Mutating an antibody Fv against a bacterial cytoplasmic protein

The target was a bacterial cytoplasmic protein, or possibly one domain of it: MDKNDWRLTNQEKYLFGKTLTLKKFIPTKTDHEHCEFCWQKIVDENHPDIIREAYTTNDEYYWVCPDCYNDFKEMFKWK

The starting heavy and light variable domains, each numbered sequentially, were: VH: QVQLQESGGDLVKPGGSLRLSCAASGFTFSDYGMNWVRQAPGKGLEWLSSIDPRGDLINYADSVKGRFTISRDNAKNSLYLQMNSLRAEDTAVYYCARGHDSSRKGFVLAYWGQGTLVTVSS VL: QSALTQPPSASGSPGQSVTISCTGTSSNSHFLDYISWYQQHPGKAPKLMIYELSERPSGVPDRFSGSKSGNTASLTVSGLQAEDEADYFCSSMENPGMAVFGGGTKLTVL

A model of the two together, with the target as the first chain:
Amino acid sequence: MDKNDWRLTNQEKYLFGKTLTLKKFIPTKTDHEHCEFCWQKIVDENHPDIIREAYTTNDEYYWVCPDCYNDFKEMFKWK
Amino acid sequence: QVQLQESGGDLVKPGGSLRLSCAASGFTFSDYGMNWVRQAPGKGLEWLSSIDPRGDLINYADSVKGRFTISRDNAKNSLYLQMNSLRAEDTAVYYCARGHDSSRKGFVLAYWGQGTLVTVSS
Amino acid sequence: QSALTQPPSASGSPGQSVTISCTGTSSNSHFLDYISWYQQHPGKAPKLMIYELSERPSGVPDRFSGSKSGNTASLTVSGLQAEDEADYFCSSMENPGMAVFGGGTKLTVL
């Protein structure tokens, strides 16, 4: 794995091999989330530069933006 | 009200070990990321380690990686720092800090304890 | 990895505005929108003053503001008061969840 990518730390310890599903973010406890890799905001706002959908775990706890999903899905074996 | 209380600071010799604790109250501990930050006498702040609410994402500064271990016990509302192979440069006040509500992953440090002093000296 | 760079000191007279800079490296450039600022009085724990570049926590006066230009974030304290005399630290990430602090700036109120 390319350990020099600025987006990578220790995410393999909790995201490797997980099932990630594209979902719309629905604010419940917070008004936004962050991509686990690039930290880009994921919000429920209708604006061209804003991400409203991203890949998430079954319990919707961890989120991955579409660009980082595509970049890392082979490395992390996401299903 | 949010309270964080560090304990376990002591005088130890180089090469020794010490375990710090941080007791949390006034909030749902398991919803928040926690951090350890230290400050050597007369010096700036140095972030040491973070642990996310579930204990899944753990990170260390290079200065302590391999010597210090962060952990949490959500049932006891407690954060820990196990410090091994202590050196003179580890002498500092050690703070525990809670992440901000806007990011449960813990690097924006909204609440701080009062600190506990660790002195490493022969 | 280089730390965030702050001037070691800054000063201003009561009622003036003062700006404290926090300059990142290439490794910090991805996170300049997530800069936090902390105030620390002698013998006290740090207090969060600004997060996410420009957001103020509840209880922080609006004379504290954050901004950026290029690779430099700035804390501006307007209407300078004696109690603003303190150390100020910026903080950012190097990687997701890997925080760093600037070296700190001692603000003196003249």

All structures and binding effects described here were computed, and none is an experimental observation.

The first step, heavy Pro53Lys, left predicted binding about the same. In CDR-H2, lysine lay against target Tyr61 as proline had, so its charge found no evident use. Elsewhere, heavy Ser102 lost its backbone hydrogen bond to target His32. The starting design remained the parent.

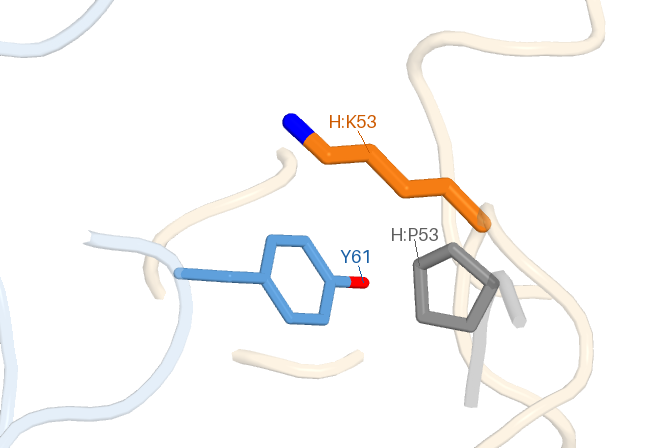
Heavy Pro53Lys beside target Tyr61, with the old side chain in gray, the new one in orange and the target in blue. Here and below, any dashes link polar atoms that lie close in one sampled model; the text counts only contacts that most of the models share.

Heavy Arg54Leu with heavy Ser102Asp also made little difference to predicted affinity. Leu54 gave up the salt bridge to target Asp59 but still rested on target Tyr61, suggesting that the bridge was dispensable here. In CDR-H3, Asp102 kept the hydrogen bond to target His32, which used the binder's backbone. Neither mutation was kept.

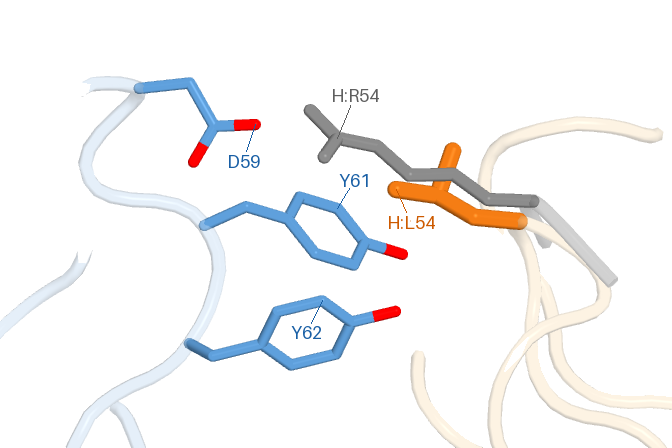
Heavy Arg54Leu near target Asp59, Tyr61 and Tyr62.

With heavy Arg54Met and heavy Lys105Phe, predicted binding was weaker, and the parent stood. Met54 stayed against target Tyr61 and added a backbone hydrogen bond to it. Phe105 preserved contact with target Trp39 but could not replace lysine's salt bridges to target Glu33 and Glu36. A bulky, uncharged ring beside those carboxylates may have been the cost.

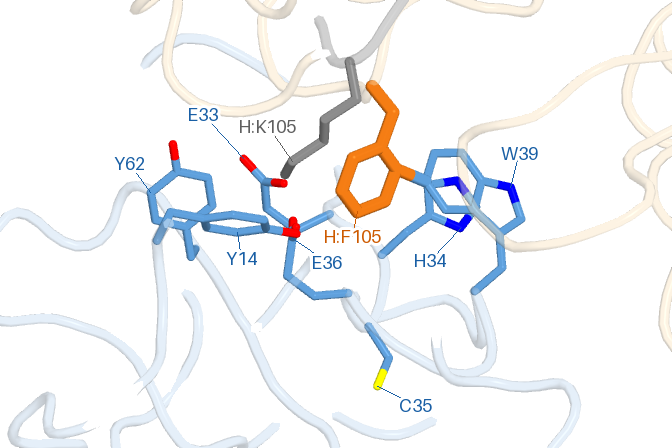
Heavy Lys105Phe among target Glu33, Glu36 and Trp39.

Heavy Asp52Ser and light Asn95His were together expected neither to help nor to hurt. The shorter Ser52 lost the hydrogen bond to target Tyr62. In CDR-L3, His95 retained the bond to the backbone of target Trp6, added one to that of target Leu8, and leaned on Trp6 instead of target Thr9. Gain and loss may have canceled, and the pair was dropped.

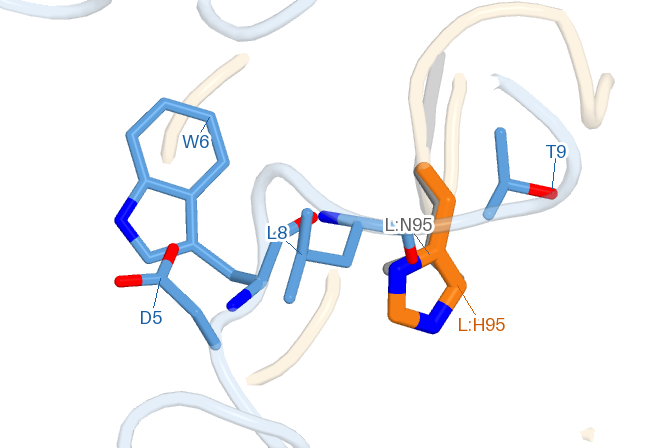
Light Asn95His with target Trp6, Leu8 and Thr9.

Pairing heavy Ser102Ala with light Tyr34Arg held predicted affinity level and did not displace the parent. Ala102 maintained the backbone bond to target His32. In CDR-L1, Arg34 lost tyrosine's contact with target His34 but still lay along target Trp39 and bonded to its backbone. A long side chain ending in a donor apparently covered much of tyrosine's role.

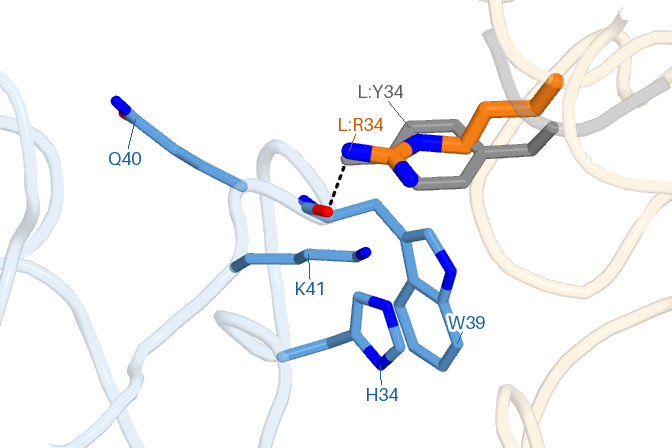
Light Tyr34Arg next to target His34 and Trp39.

Heavy Ser102Leu with light Gly97Asn gave stronger predicted binding and became the parent. Leu102 traded the backbone bond to target His32 for packing against target Thr30. Where glycine had made no lasting contact, Asn97 settled against target Thr9 and hydrogen-bonded to its backbone and to target Tyr14, as an amide that both donates and accepts can. Heavy Arg104 also gained a salt bridge to target Glu36 and contact with target Tyr62, while some polar links disappeared, including heavy Lys105's bridge to target Glu33. Either mutation could have driven the gain.

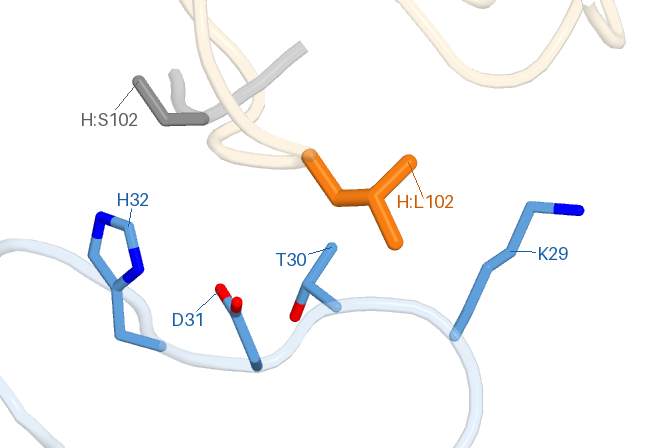
Heavy Ser102Leu alongside target Lys29, Thr30 and His32.

Heavy Arg54Glu and heavy Lys105Trp lowered predicted affinity and were discarded. Glu54 lost arginine's hold on target Asp59 and Tyr61, plausibly because Asp59 repelled it. Trp105 left target Glu36 and Trp39 to pack and hydrogen-bond with target His32. Heavy Asp31's salt bridge to target Lys29 and heavy Leu102's contact with target Thr30 also went, as though the indole had crowded that loop.

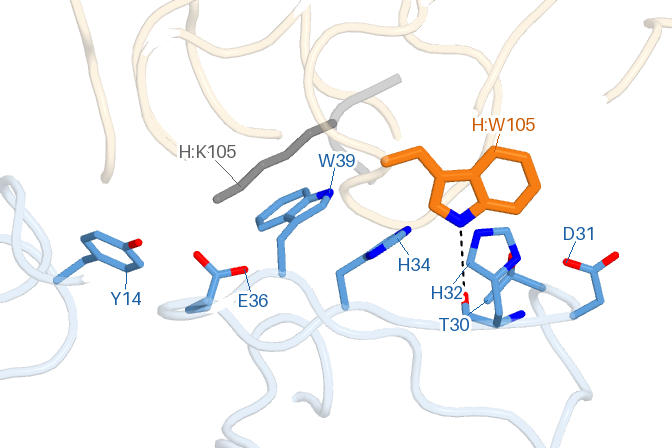
Heavy Lys105Trp with target His32, Glu36 and Trp39.

The next step, heavy Asp101Ile with heavy Ser103Asp, produced no clear change in predicted binding and was not retained. Ile101 left target His32 and only grazed target Lys29 and Thr30, while position 103 remained at the fringe of target Trp39. Neither side chain seemed to bear much load in this parent.

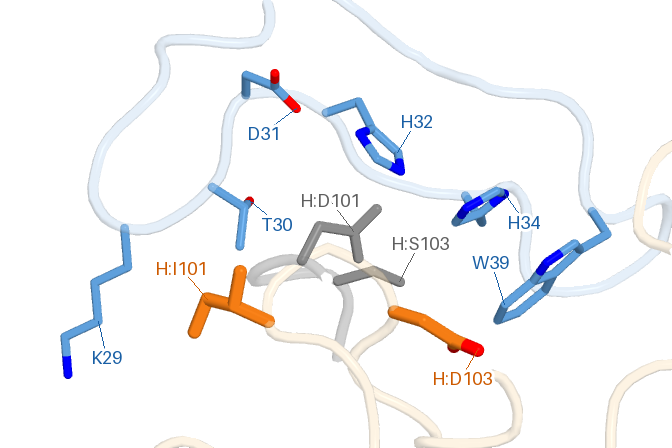
Heavy Asp101Ile and Ser103Asp near target Lys29, Thr30, His32 and Trp39.

Heavy Asp52Leu with light Glu52Tyr was expected to hurt, so the parent stayed. Heavy Asp52 had by now been hydrogen-bonding to target Tyr61, whereas leucine offered only nonpolar contact with target Tyr62. In CDR-L2, tyrosine forfeited the salt bridge to target Lys41 and scarcely reached target His32 and His34. Heavy Arg104 also parted from target Glu36, making lost charge pairing a likely contributor.

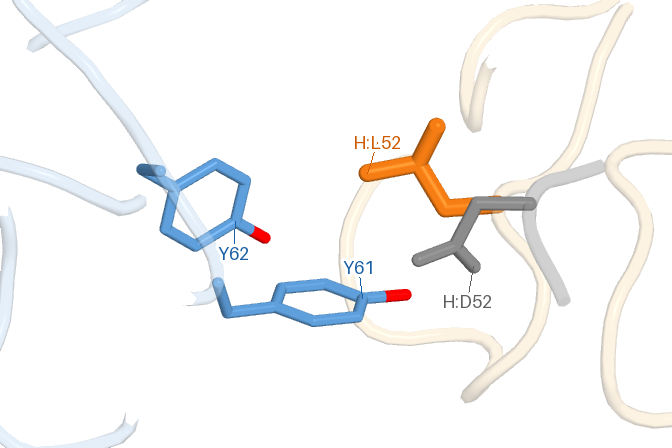
Heavy Asp52Leu beside target Tyr61 and Tyr62.

For heavy Asp31Tyr with light Met93Tyr, predicted affinity was lower, and both were set aside. In CDR-H1, Tyr31 surrendered the salt bridge to target Lys29 and found no stable partner. Tyr93 covered target Trp39 as methionine had and added a hydrogen bond to it. That bond may have been too little compensation, or the rigid ring may itself have fitted less well.

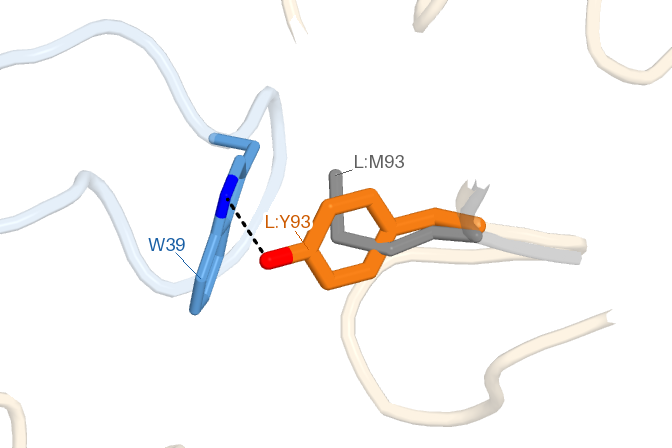
Light Met93Tyr and target Trp39.

Heavy Asp52Glu and light Tyr34Asp weakened predicted binding and were not adopted. The longer Glu52 bonded to target Tyr62 instead of Tyr61 and brought its negative charge close to target Glu36. Asp34 still touched target Trp39 but bonded to its side chain rather than its backbone. Repulsion and the loss of an aromatic surface were both plausible causes.

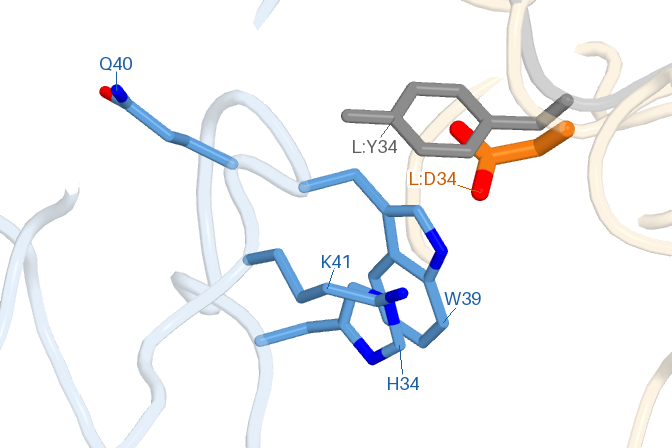
Light Tyr34Asp near target His34, Trp39 and Lys41.

After heavy Arg104Ser and light Pro96Trp, predicted binding was much weaker, and the parent was retained. Arg104 had bridged target Glu33 and Glu36 while lying against target Tyr61 and Tyr62, a good match for a long cationic side chain. Serine managed only a hydrogen bond to Glu36. Proline had touched target Thr9 and Phe37, and Trp96 spread over target Trp6, Phe37, Cys38 and Trp39. However, light Tyr34 and Asn97 lost their hydrogen bonds to the target, perhaps displaced by its bulk.

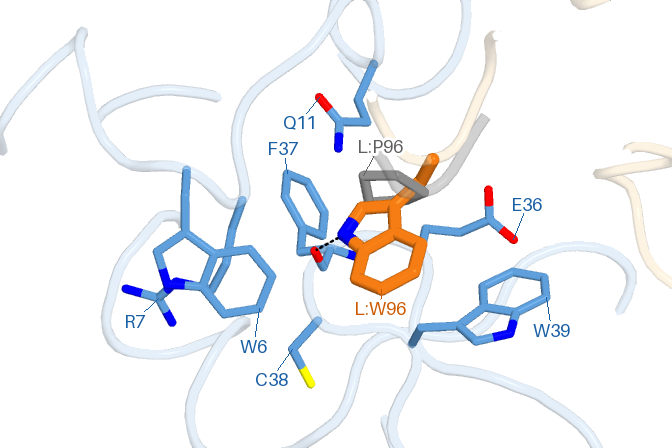
Light Pro96Trp among target Trp6, Phe37, Cys38 and Trp39.

Heavy Leu57Val, made alone, raised predicted affinity and was carried forward. Leucine had rested on target Tyr14, whereas valine met both Tyr14 and target Tyr62. Nearby, heavy Asn59 regained a hydrogen bond to target Asn10, although light Pro96 slipped off target Thr9. The shorter, branched side chain probably let CDR-H2 sit more snugly against the tyrosines.

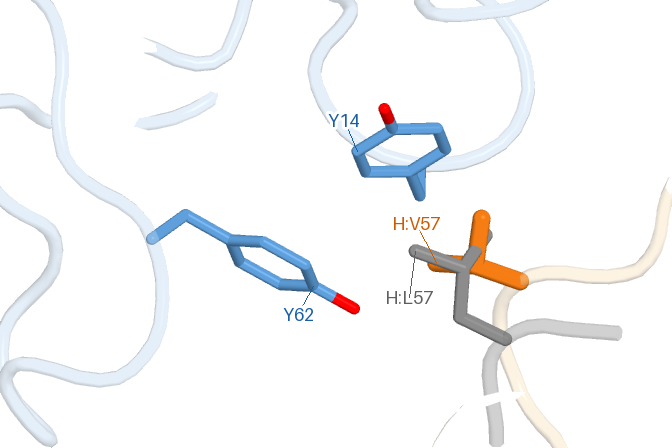
Heavy Leu57Val with target Tyr14 and Tyr62.

Heavy Pro53Arg with heavy Lys105Gly made predicted binding much stronger, giving a new parent. Arg53 lay against target Tyr61, which proline had by then only brushed. Gly105 gave up the salt bridge to target Glu36 and most contact with target Trp39. Around it, heavy Ser103 moved onto target His32, heavy Leu102 left target Thr30, and heavy Arg104 exchanged its salt bridge to target Glu33 for a backbone hydrogen bond.

These contacts did not readily explain so large a gain. Glycine may have let CDR-H3 relax, which would fit the poorer results of pairs that put phenylalanine or tryptophan there. The neutral lysine at position 53 had been tried on a different parent, so it did not rule out a contribution from arginine.

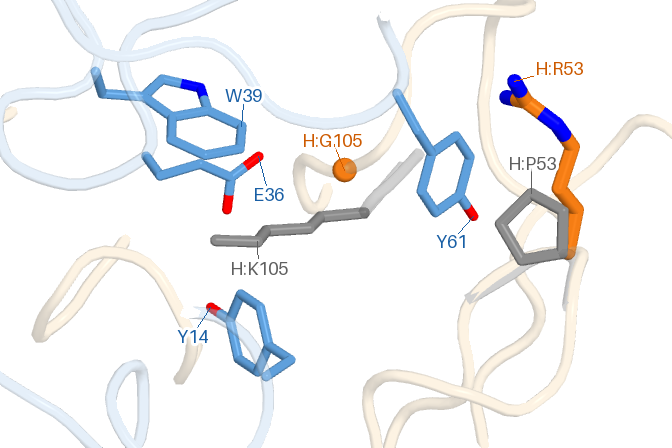
Heavy Pro53Arg and Lys105Gly with target Glu36, Trp39 and Tyr61.

Heavy Arg54Tyr with light Pro96Gly was expected to hurt greatly and was rejected. Tyr54 replaced the salt bridge to target Asp59 with a hydrogen bond and contacted target Tyr61 and Tyr62. Gly96 lost proline's packing against target Arg7, Phe37 and Trp39, and heavy Asp31 separated from target Lys29. Since leucine had earlier been tolerated at heavy 54, an emptier, more flexible CDR-L3 seemed the likelier cause, though it was not isolated.

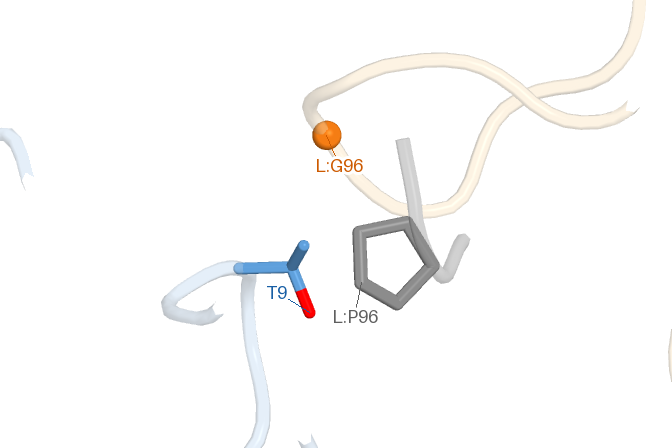
Light Pro96Gly near target Thr9, with the old binder laid onto the new pose.

With heavy Leu102Asp and light Phe31Tyr, predicted affinity was far lower, and neither was kept. Leu102 had come to lie against target Lys29, which aspartate hardly reached despite its complementary charge. Tyr31 stayed on target Trp6 and Trp39 and added a bond to the backbone of target Phe37, while light Pro96 lost target Arg7. Aspartate had earlier been tolerated in place of serine, so losing leucine's packing or burying a hydroxyl may have mattered, but the size of the drop remained unexplained.

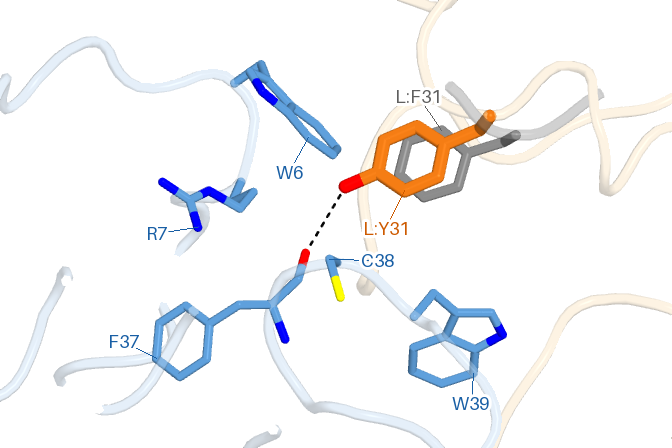
Light Phe31Tyr beside target Trp6, Phe37 and Trp39.

Light His30Arg and light Asn95Ala left predicted binding much weaker than the parent's. Arg30 preserved histidine's contact with target Trp6, but Ala95 all but lost asparagine's contact with target Thr9. Light Asn97 also lost its packing and hydrogen bond at Thr9, suggesting that Asn95 had helped hold CDR-L3 in place. The pair was dropped.

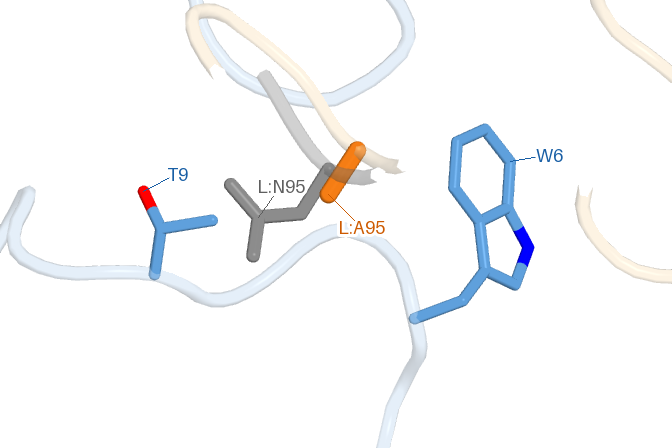
Light Asn95Ala with target Trp6 and Thr9.

The best design carried heavy Pro53Arg, Leu57Val, Ser102Leu and Lys105Gly with light Gly97Asn. Its interface was modelled with confidence, and its predicted binding was much stronger than that of the start.

Its sequence was: VH: QVQLQESGGDLVKPGGSLRLSCAASGFTFSDYGMNWVRQAPGKGLEWLSSIDRRGDVINYADSVKGRFTISRDNAKNSLYLQMNSLRAEDTAVYYCARGHDLSRGGFVLAYWGQGTLVTVSS VL: QSALTQPPSASGSPGQSVTISCTGTSSNSHFLDYISWYQQHPGKAPKLMIYELSERPSGVPDRFSGSKSGNTASLTVSGLQAEDEADYFCSSMENPNMAVFGGGTKLTVL

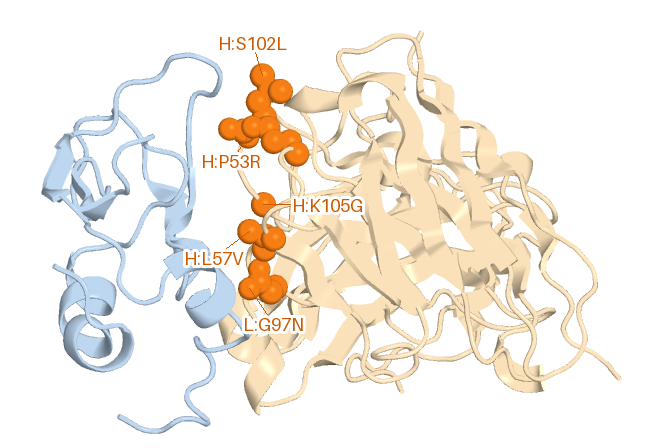
The final complex, with the target in pale blue, the binder in pale orange and the side chains that differ from the start as orange spheres.

The predictions favored a light chain that covered target Trp6, Phe37 and Trp39 with rings and nonpolar side chains, here His30, Phe31, Tyr34, Met93 and Pro96, and held target Thr9 with the amides of Asn95 and Asn97. On the heavy chain they favored a compact hydrophobe at 57 against target Tyr14 and Tyr62, the only gain traced to a single mutation. Paired mutations supported heavy Arg53 on target Tyr61, heavy Leu102 by target Lys29 and glycine at heavy 105. The preferred charge pairs joined heavy Arg104 to target Glu36, heavy Asp31 to target Lys29 and light Glu52 to target Lys41.

Also on the evidence of pairs, the predictions disfavored aromatics at heavy 105, leucine or glutamate at heavy 52, an acid at heavy 54 or light 34, tryptophan or glycine at light 96, and shortening heavy Arg104 or light Asn95. Tyrosines at light 31 and 93 added hydrogen bonds, yet both appeared in designs with lower predicted affinity, so preserving the existing packing and charge pairs looked more valuable than adding polar contacts.